Student: The target is a transglycosylase SLT domain-containing protein: MTTHATRKKRVAHGDTSERDPSVVPESSKSALREAMRLEKIPTTQFQDLLWIMAQESSGKVDARNSYSTARGLFQLLRNNYELNPNGADSFGNDVEECQGGIRYIRQRYHSAAKARKFWQRHHWYY

The starting antibody Fv, with heavy (H:) and light (L:) chains each numbered sequentially, is: VH: EVQLVESGGGLVQPGRSLRLSCTTSGFTLRGYLISWFRQAPGKGLEWVGFIAIKRYGATAEYAAFVKGRFTISRDDSRSIAYLQMTSLKPEDTAVYYCSRNEDKEPYYAYWGQGTLVTVSS VL: DILMTQTPLSLSVTPGQPASISCKSSQSVTLSESFHLLYWYLQKPGQSPQLLIYEASKRASGVPERFSGSGSGTDFTLKIRRVEAEDVGVYYCMQLFDLPLTFGQGTKVEIK

Folding the sequences together gives this model.
Amino acid sequence: MTTHATRKKRVAHGDTSERDPSVVPESSKSALREAMRLEKIPTTQFQDLLWIMAQESSGKVDARNSYSTARGLFQLLRNNYELNPNGADSFGNDVEECQGGIRYIRQRYHSAAKARKFWQRHHWYY
Amino acid sequence: EVQLVESGGGLVQPGRSLRLSCTTSGFTLRGYLISWFRQAPGKGLEWVGFIAIKRYGATAEYAAFVKGRFTISRDDSRSIAYLQMTSLKPEDTAVYYCSRNEDKEPYYAYWGQGTLVTVSS
Amino acid sequence: DILMTQTPLSLSVTPGQPASISCKSSQSVTLSESFHLLYWYLQKPGQSPQLLIYEASKRASGVPERFSGSGSGTDFTLKIRRVEAEDVGVYYCMQLFDLPLTFGQGTKVEIK
């Protein structure tokens, strides 16, 4: 751990905390790096993308949400499934799920850093 | 069909407390952020605060004019969100609405009918 | 806090004529080219607020095509191509860009 401050950050008045990116399996980290290469995303965005993946799915490929249509490593809603290289058929493919997540974040937030900052500040946007 | 129903409003004296309920049906509350809004008679809409889902820390945020006096909470197993109001002032007189934020989409499409709180001495 | 200023505050319209409402924010509510955290609501007499337009220009489900939204950054417009009697009420813009969430003062639309 690089600093004490990052381990002390707490969500006020809640029963939870941010997930540590270390919960993400190495296979999903590798998939993210490959998707970043394919999408031509600077390596400087890796930590913010990894942080978002940890919050959304803990790095679980084809993660399901029992409360919505959110699916995969980046929990895309159905109206965004077409952002995956193969639409809904991409779910189950770790690299393609990461590509879809990257495309969504670029489209809506411009960068992973902006997406992470917005999420942390608003506690509910993605 | 998605429904939210506010209840618990009424006439109370300044300095007293009141708890409002937002009873939800037609969806699984656990997956949705709940905001409270209010509207004083003849006035515009104001945001009061929200409570996030437990997956995102169940963090509550409040408008400055109610911070320290109002507390938002949720009971997902009973499909109810609450607005606990303390130290009520005449300025808190309003119709109170709850609304859900859509999962991962920033908008409020479903609102309850509102419940009137009147704070009068 | 982001101040939302609507103009006009009151509008009296002959049925079948167009109406236009301006919403100006004290700072940008645009996160990216396609992502404007700006929303329009109609509150009909005696009713709860009804979402009309989300993300500046997208019509909510069931909203008639005569309603359209446009704008970016700090300047946004709601237009009603041909006002109908059922469009009477108070129109609010709202931003979801930053906390606290804030509304415009409202624009009361009446039929003359």
């Amino acid at each position: 751990m690089t600093t004490h401050a990052t381990r002390k950050k707490r969500v006020a008045h809640g029963d939870t905390s941010e997930r540590d990116p270390s919960v993400v399996p190495e296979s999903s980290k590798s998939a993210l790096r490959e998707a970043m290469r394919l999408e031509k995303i600077p390596t400087t965005q890796f930590q913010d993308l990894l942080w978002i993946m940890a919050q959304e799915s803990s790095g679980k490929v084809d993660a399901r949400n029992s409360y919505s249509t959110a699916r995969g490593l980046f929990q895309l809603l159905r109206n965004n499934y077409e952002l995956n290289p193969n639409g809904a058929d991409s779910f189950g493919n770790d690299v393609e799920e990461c590509q879809g997540g990257i495309r969504y974040i670029r489209q809506r937030y411009h960068s992973a850093a902006k997406a992470r900052k917005f999420w942390q500040r608003h506690h509910w946007y993605y | 069909e998605v429904q939210l129903v506010e209840s618990g409003g009424g006439l109370v004296q300044p300095g007293r407390s009141l708890r409002l309920s937002c009873t939800t049906s037609g969806f699984t509350l656990r997956g949705y952020l709940i905001s409270w809004f209010r509207q004083a008679p003849g006035k515009g809409l104001e945001w009061v605060g929200f409570i996030a889902i437990k997956r995102y820390g169940a963090t509550a945020e409040y408008a400055a004019f109610v911070k320290g006096r109002f507390t938002i909470s949720r009971d997902d197993s009973r499909s109810i969100a609450y607005l606990q109001m303390t130290s009520l002032k005449p300025e808190d007189t309003a119709v109170y609405y709850c609304s859900r934020n859509e999962d991962k989409e920033p908008y409020y499409a479903y609102w309850g009918q509102g419940t009137l709180v009147t704070v009068s001495s | 806090d982001i101040l939302m200023t609507q103009t006009p505050l009151s509008l009296s319209v002959t049925p079948g004529q167009p109406a236009s409402i301006s919403c100006k924010s004290s700072q940008s509510v645009t996160l990216s080219e396609s992502f404007h955290l700006l929303y329009w609501y109609l509150q009909k007499p005696g009713q709860s607020p009804q979402l009309l337009i989300y993300e500046a220009s997208k019509r909510a489900s069931g909203v008639p095509e005569r309603f359209s939204g446009s704008g970016s950054g700090t300047d946004f417009t709601l237009k009603i191509r041909r006002v109908e009697a059922e469009d009477v009420g108070v129109y609010y813009c709202m931003q979801l860009f930053d906390l606290p969430l804030t509304f415009g003062q409202g624009t009361k639309v009446e039929i003359k």

Tutor: Every structure and change in binding here is a computational prediction, unconfirmed by measurement.

Student: What does H:N101D+L:L99Y do?

Tutor: It is predicted to weaken binding greatly. In the starting Fv, our working design, H:Asn101 grazes Trp124 of the target (whose residues take no prefix), and L:Leu99 rests on His122. The mutant has no reliable pose, but a charge beside the tryptophan or a bulky ring beside the histidine may fit poorly.

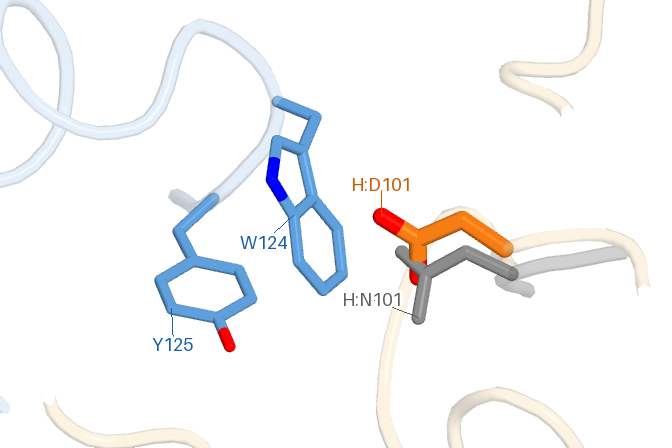
H:N101D is overlaid on the earlier pose near Trp124 and Tyr125, with the old side chain gray, the new orange and target residues blue. Here and below, any dashes link polar atoms that lie close in one sampled model; the description keeps to bonds found in a majority of the models.

Student: And H:L33I+H:N101D?

Tutor: This pair is expected to reduce affinity sharply. H:Leu33 originally packs against Trp124, and the new contacts are uncertain. Aspartate recurs, suggesting a cost to burying its charge, though isoleucine's different branching could also matter.

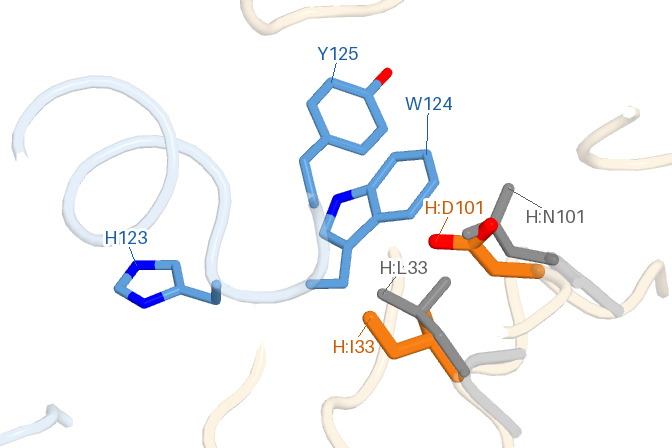
H:L33I+H:N101D is overlaid on the earlier pose beside His123, Trp124 and Tyr125.

Student: What about H:G57S+H:N101Y?

Tutor: It is far less likely to bind, by the model, and cannot be placed with confidence. H:Gly57 in CDR-H2 only brushes Gly14. Serine might restrict that loop's backbone, or tyrosine might be too large beside Trp124.

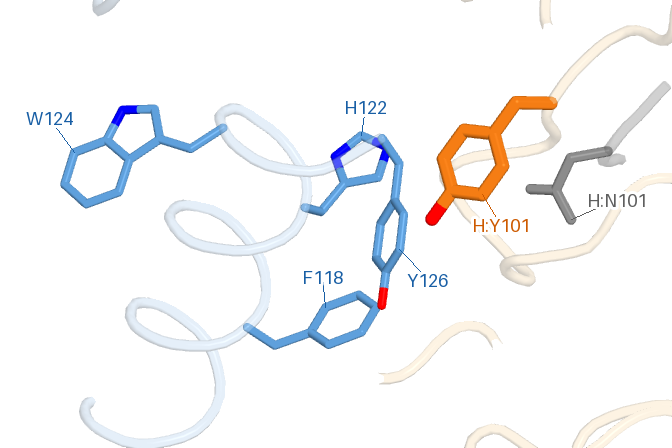
H:N101Y is shown with Phe118, His122, Trp124 and Tyr126.

Student: How does H:K104Y+L:L96V fare?

Tutor: It is predicted to be deleterious. H:Lys104 in CDR-H3 forms a salt bridge with Glu56 and lies against Leu77, while L:Leu96 skims Phe118 and His122. The mutant's pose is unclear, but neutral tyrosine cannot keep that salt bridge, a plausible cost.

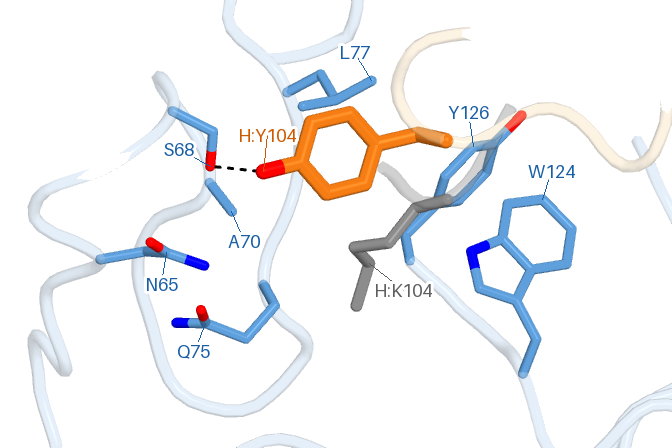
H:K104Y appears with Gln75, Leu77, Trp124 and Tyr126.

Student: What happens with L:L37Y+L:F97W?

Tutor: Binding is predicted to weaken markedly, with no dependable pose. L:Leu37 lightly touches Phe118, and the backbone of L:Phe97 hydrogen-bonds to His122. Both side chains grow, so crowding is a possible cause.

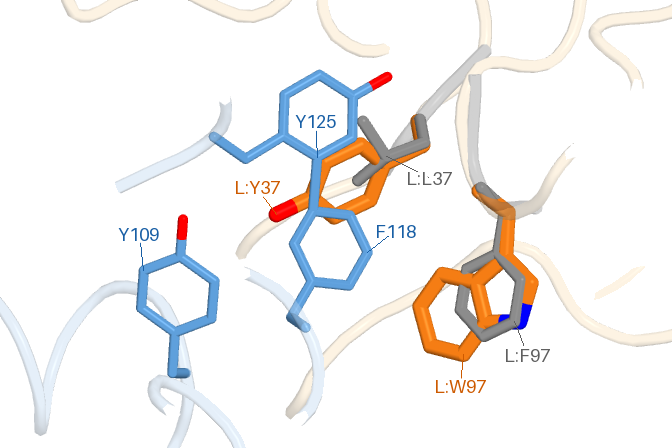
L:L37Y+L:F97W is overlaid on the earlier pose near Tyr109, Phe118 and Tyr125.

Student: And H:G57M+L:F35Q?

Tutor: This is predicted to be severely damaging, and the new interface is unresolved. L:Phe35 in CDR-L1 lies against Arg108 and Tyr109, offering a flat, nonpolar face that glutamine lacks. Replacing the flexible H:Gly57 may contribute too.

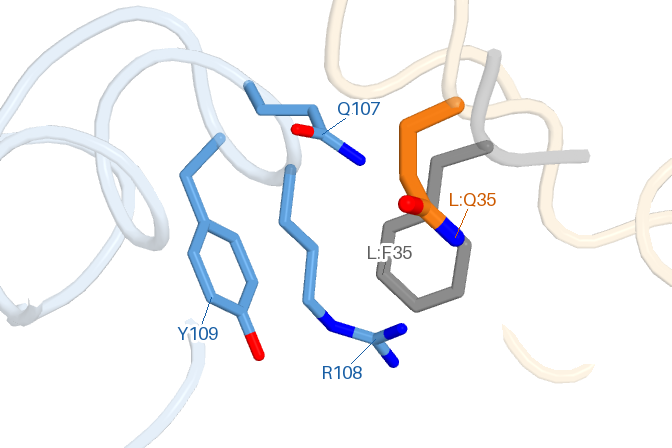
L:F35Q is shown beside Gln107, Arg108 and Tyr109.

Student: What comes of L:S32T+L:L37R?

Tutor: It is expected to reduce affinity. L:Ser32 hydrogen-bonds to the backbone of Gln107 and Arg108, whereas threonine only packs against Arg108, Tyr109 and His110. L:Ser34 also loses its bond to the Gln107 backbone. L:Arg37 now leans on Phe118 and H:Lys104 bonds to the Phe74 backbone, but these gains apparently fall short.

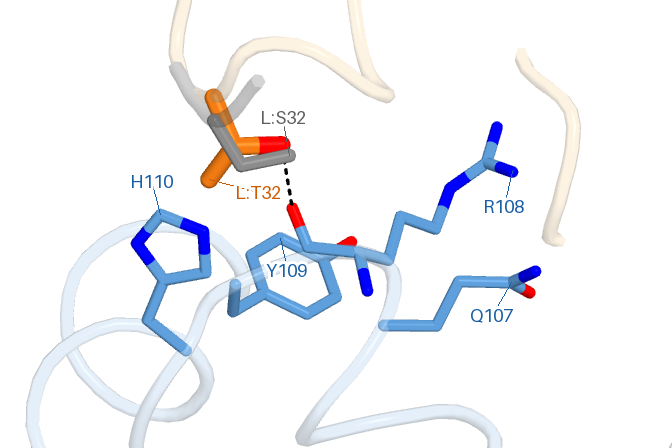
L:S32T appears with Gln107, Arg108, Tyr109 and His110.

Student: What about H:R55P+H:D103H?

Tutor: The pair is predicted to be neutral, and the working design stays. Histidine keeps the hydrogen bond and packing that H:Asp103 has with Ser68. Proline gives up H:Arg55's bonds to the backbone of Gln55 and Glu56, but also removes a positive charge near Arg19. Those effects may cancel.

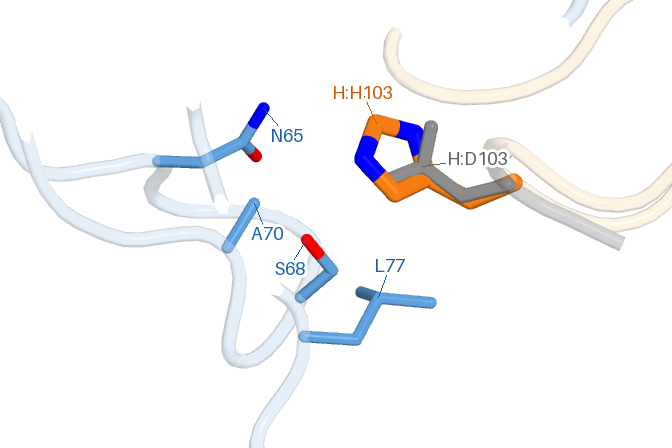
H:D103H is shown with Asn65, Ser68, Ala70 and Leu77.

Student: How about L:L37F+L:L99T?

Tutor: The model makes it much less likely to bind and finds no convincing pose. Phenylalanine may crowd the spot by Phe118, and threonine may be too short to reach His122 as L:Leu99 does.

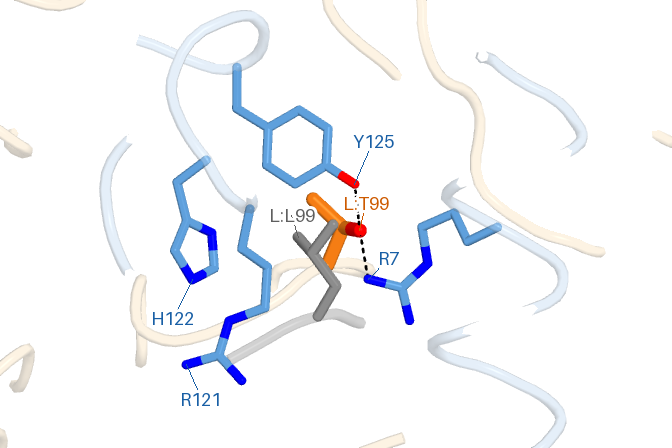
L:L99T appears with Arg7, Arg121, His122 and Tyr125.

Student: And L:S32A+L:L37V?

Tutor: It is predicted to weaken binding. Its pose is uncertain, but alanine lacks the hydroxyl that suits L:Ser32 to the backbone of Gln107 and Arg108. The shorter valine may also fall short of Phe118.

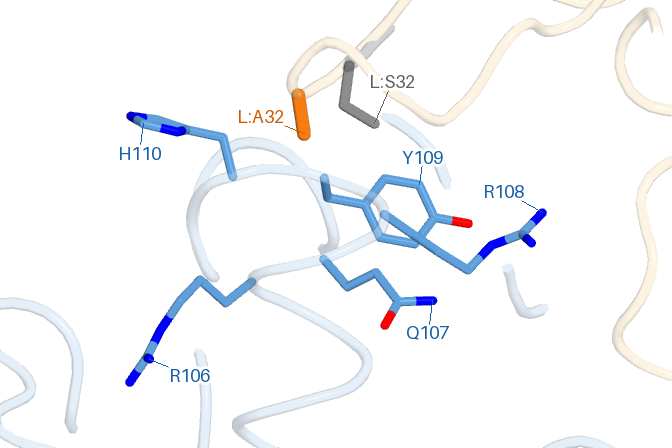
L:S32A is shown beside target residues Arg106 through His110.

Student: What does H:A58P+L:S32R do?

Tutor: It is predicted to be highly deleterious, without a trustworthy pose. H:Ala58 has no lasting target contact, though proline could distort CDR-H2. Arginine puts a long, positive side chain near Arg108, where a small serine fits.

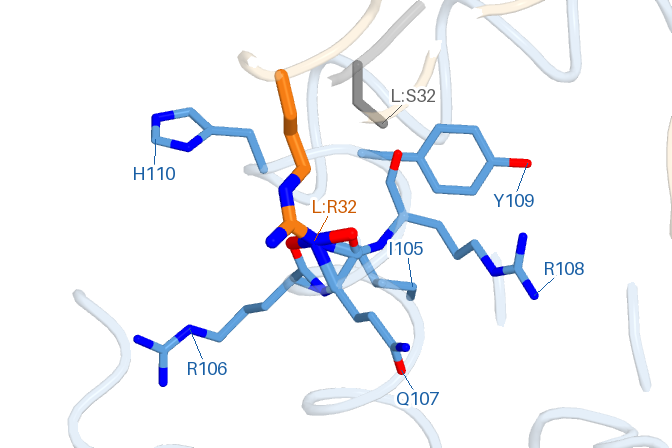
L:S32R is shown beside target residues Ile105 through His110.

Student: What about H:Y56F+L:L101Y?

Tutor: This is expected to enhance affinity and becomes the working design. L:Leu101 in CDR-L3 makes no consistent contact, but tyrosine hydrogen-bonds to His122 and packs against it and Trp124. L:Leu99 also gains contact with Arg121. H:Tyr56 lies against Trp119, His123 and Trp124, whereas phenylalanine only grazes His123. The new tyrosine therefore seems the likelier source of the gain, though neither substitution appears alone.

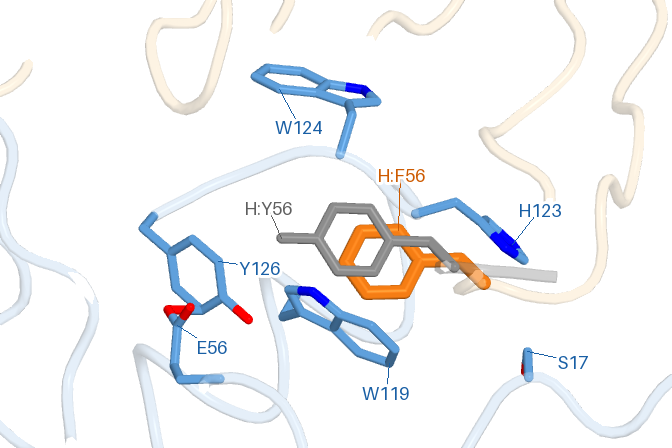
H:Y56F appears with Trp119, His123, Trp124 and Tyr126.

Student: And H:T28P+H:D103N?

Tutor: It is predicted to be beneficial, so both substitutions join the working design. Proline keeps H:Thr28's packing on Tyr67 and may stiffen CDR-H1. Asparagine loses H:Asp103's hold on Ser68 and just brushes Asn65 and Tyr125, while L:Phe35 gains packing on Phe118. These contacts do not clearly explain the improvement.

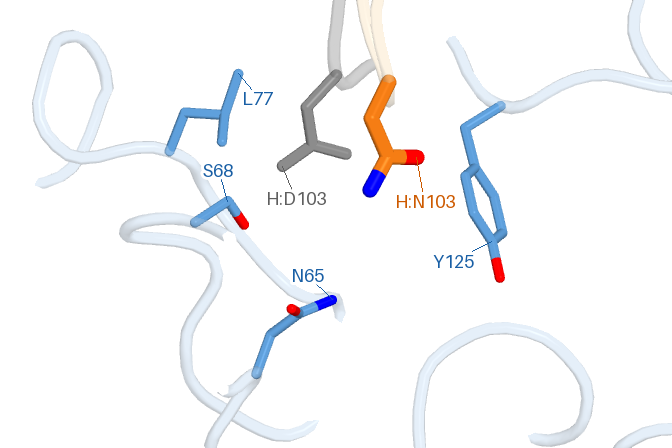
H:D103N is shown with Asn65, Ser68, Leu77 and Tyr125.

Student: How does L:L96I+L:F97Y fare?

Tutor: It is less likely to bind, by the model. Tyrosine keeps the backbone bond to His122, but isoleucine loses L:Leu96's faint touch on Trp124. H:Phe56 gains packing on Trp124, while H:Asn101 slips from it, H:Lys104 from Gln75 and L:Phe35 from Phe118. Small changes in CDR-L3 seem to shift the wider interface.

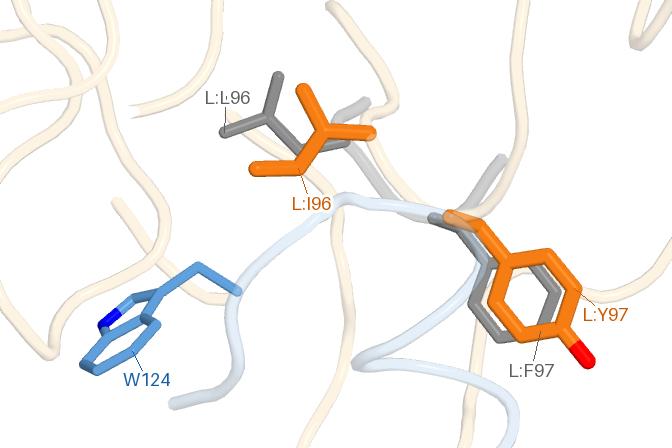
L:L96I+L:F97Y appears beside Trp124.

Student: What happens with H:K104L+H:P106R?

Tutor: Affinity is expected to drop steeply. Leucine packs on Leu77 and Tyr126 but loses H:Lys104's salt bridge to Glu56 and its bond to the Gln75 backbone. Arginine keeps H:Pro106's contact with Trp124 yet brings like charge near Arg108. Both probably hurt, despite new packing of H:Phe56 on Ser17.

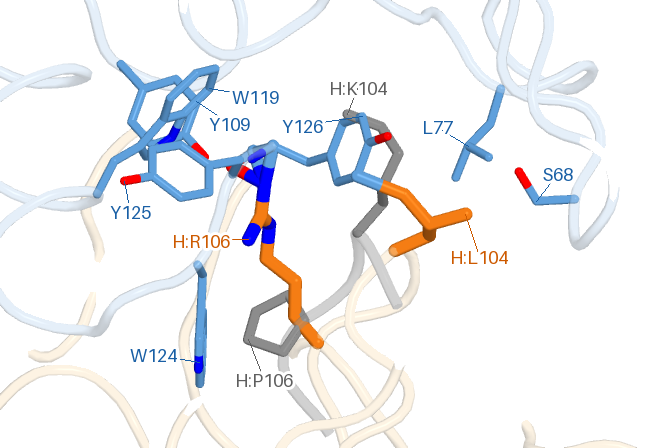
H:K104L+H:P106R is shown with Leu77, Tyr109, Trp124, Tyr125 and Tyr126.

Student: And L:S32G+L:F35K?

Tutor: It is predicted to be very damaging, with no settled pose. Glycine removes the serine side chain that fits along Gln107, Arg108 and His110. Lysine replaces the ring lying on Arg108, Tyr109 and Phe118 with a charge that Arg108 may repel.

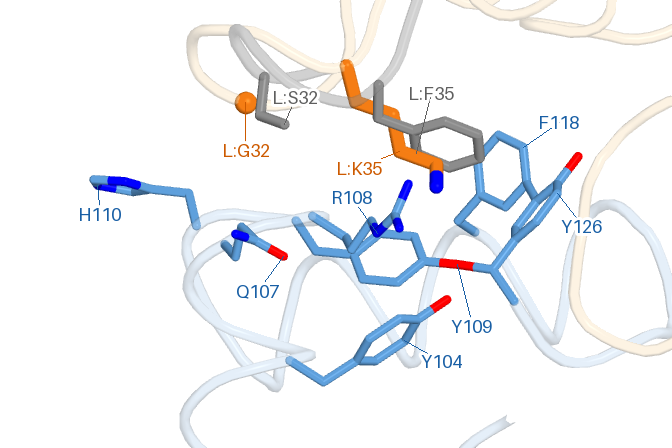
L:S32G+L:F35K appears with Gln107, Arg108, Tyr109, His110 and Phe118.

Student: What about H:N101L+L:L99R?

Tutor: It is predicted to strengthen binding and becomes the working design. Leucine packs on Trp124, as H:Asn101 does by this stage, but its nonpolar surface may suit the ring better. Where L:Leu99 simply rests on Arg121, arginine hydrogen-bonds to that residue's backbone. H:Arg55 gains packing on Ser17 and H:Glu105 a bond to Asn79, while H:Lys104 lets go of Gln75. Both positions change in earlier, poorer mutants, so the choice of side chain and the surrounding design probably matter.

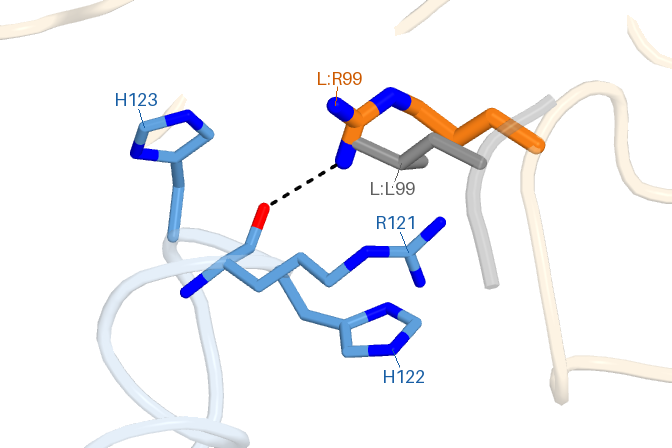
L:L99R is shown with Arg121, His122 and His123.

Student: Which design is best overall?

Tutor: This last working design, carrying H:T28P+H:Y56F+H:N101L+H:D103N+L:L99R+L:L101Y. It has a confidently modelled interface and is predicted to bind far better than the start: VH: EVQLVESGGGLVQPGRSLRLSCTTSGFPLRGYLISWFRQAPGKGLEWVGFIAIKRFGATAEYAAFVKGRFTISRDDSRSIAYLQMTSLKPEDTAVYYCSRLENKEPYYAYWGQGTLVTVSS VL: DILMTQTPLSLSVTPGQPASISCKSSQSVTLSESFHLLYWYLQKPGQSPQLLIYEASKRASGVPERFSGSGSGTDFTLKIRRVEAEDVGVYYCMQLFDRPYTFGQGTKVEIK

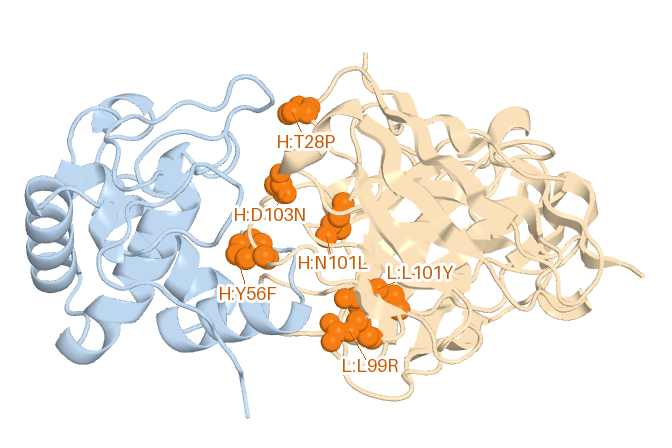
The final complex shows the target in pale blue, the binder in pale orange and the changed side chains as orange spheres.

Student: What does this target want from a binder?

Tutor: The predictions favor nonpolar packing around Trp124 and Phe118, with well-placed polar partners nearby. Since substitutions come in pairs, each position's role is an inference.

H:Leu101, H:Pro106 and L:Leu37 cover Trp124, while L:Leu31 and the ring of L:Phe35 meet Tyr109 and Phe118. His122 suits a hydrogen-bonding aromatic at L:101, and Arg121 takes a backbone bond from L:Arg99 and a salt bridge from L:Asp98. A positive H:Lys104 matches Glu56, and a negative L:Glu55 matches Arg108. Small hydroxyl side chains at L:32 and L:34, both serine, fit the backbone of Arg108 and Gln107.

The predictions disfavor added positive charge near Arg108, aspartate or tyrosine at H:101, and replacing H:Lys104, H:Gly57, L:Ser32, L:Phe35 or the leucines at L:37 and L:96.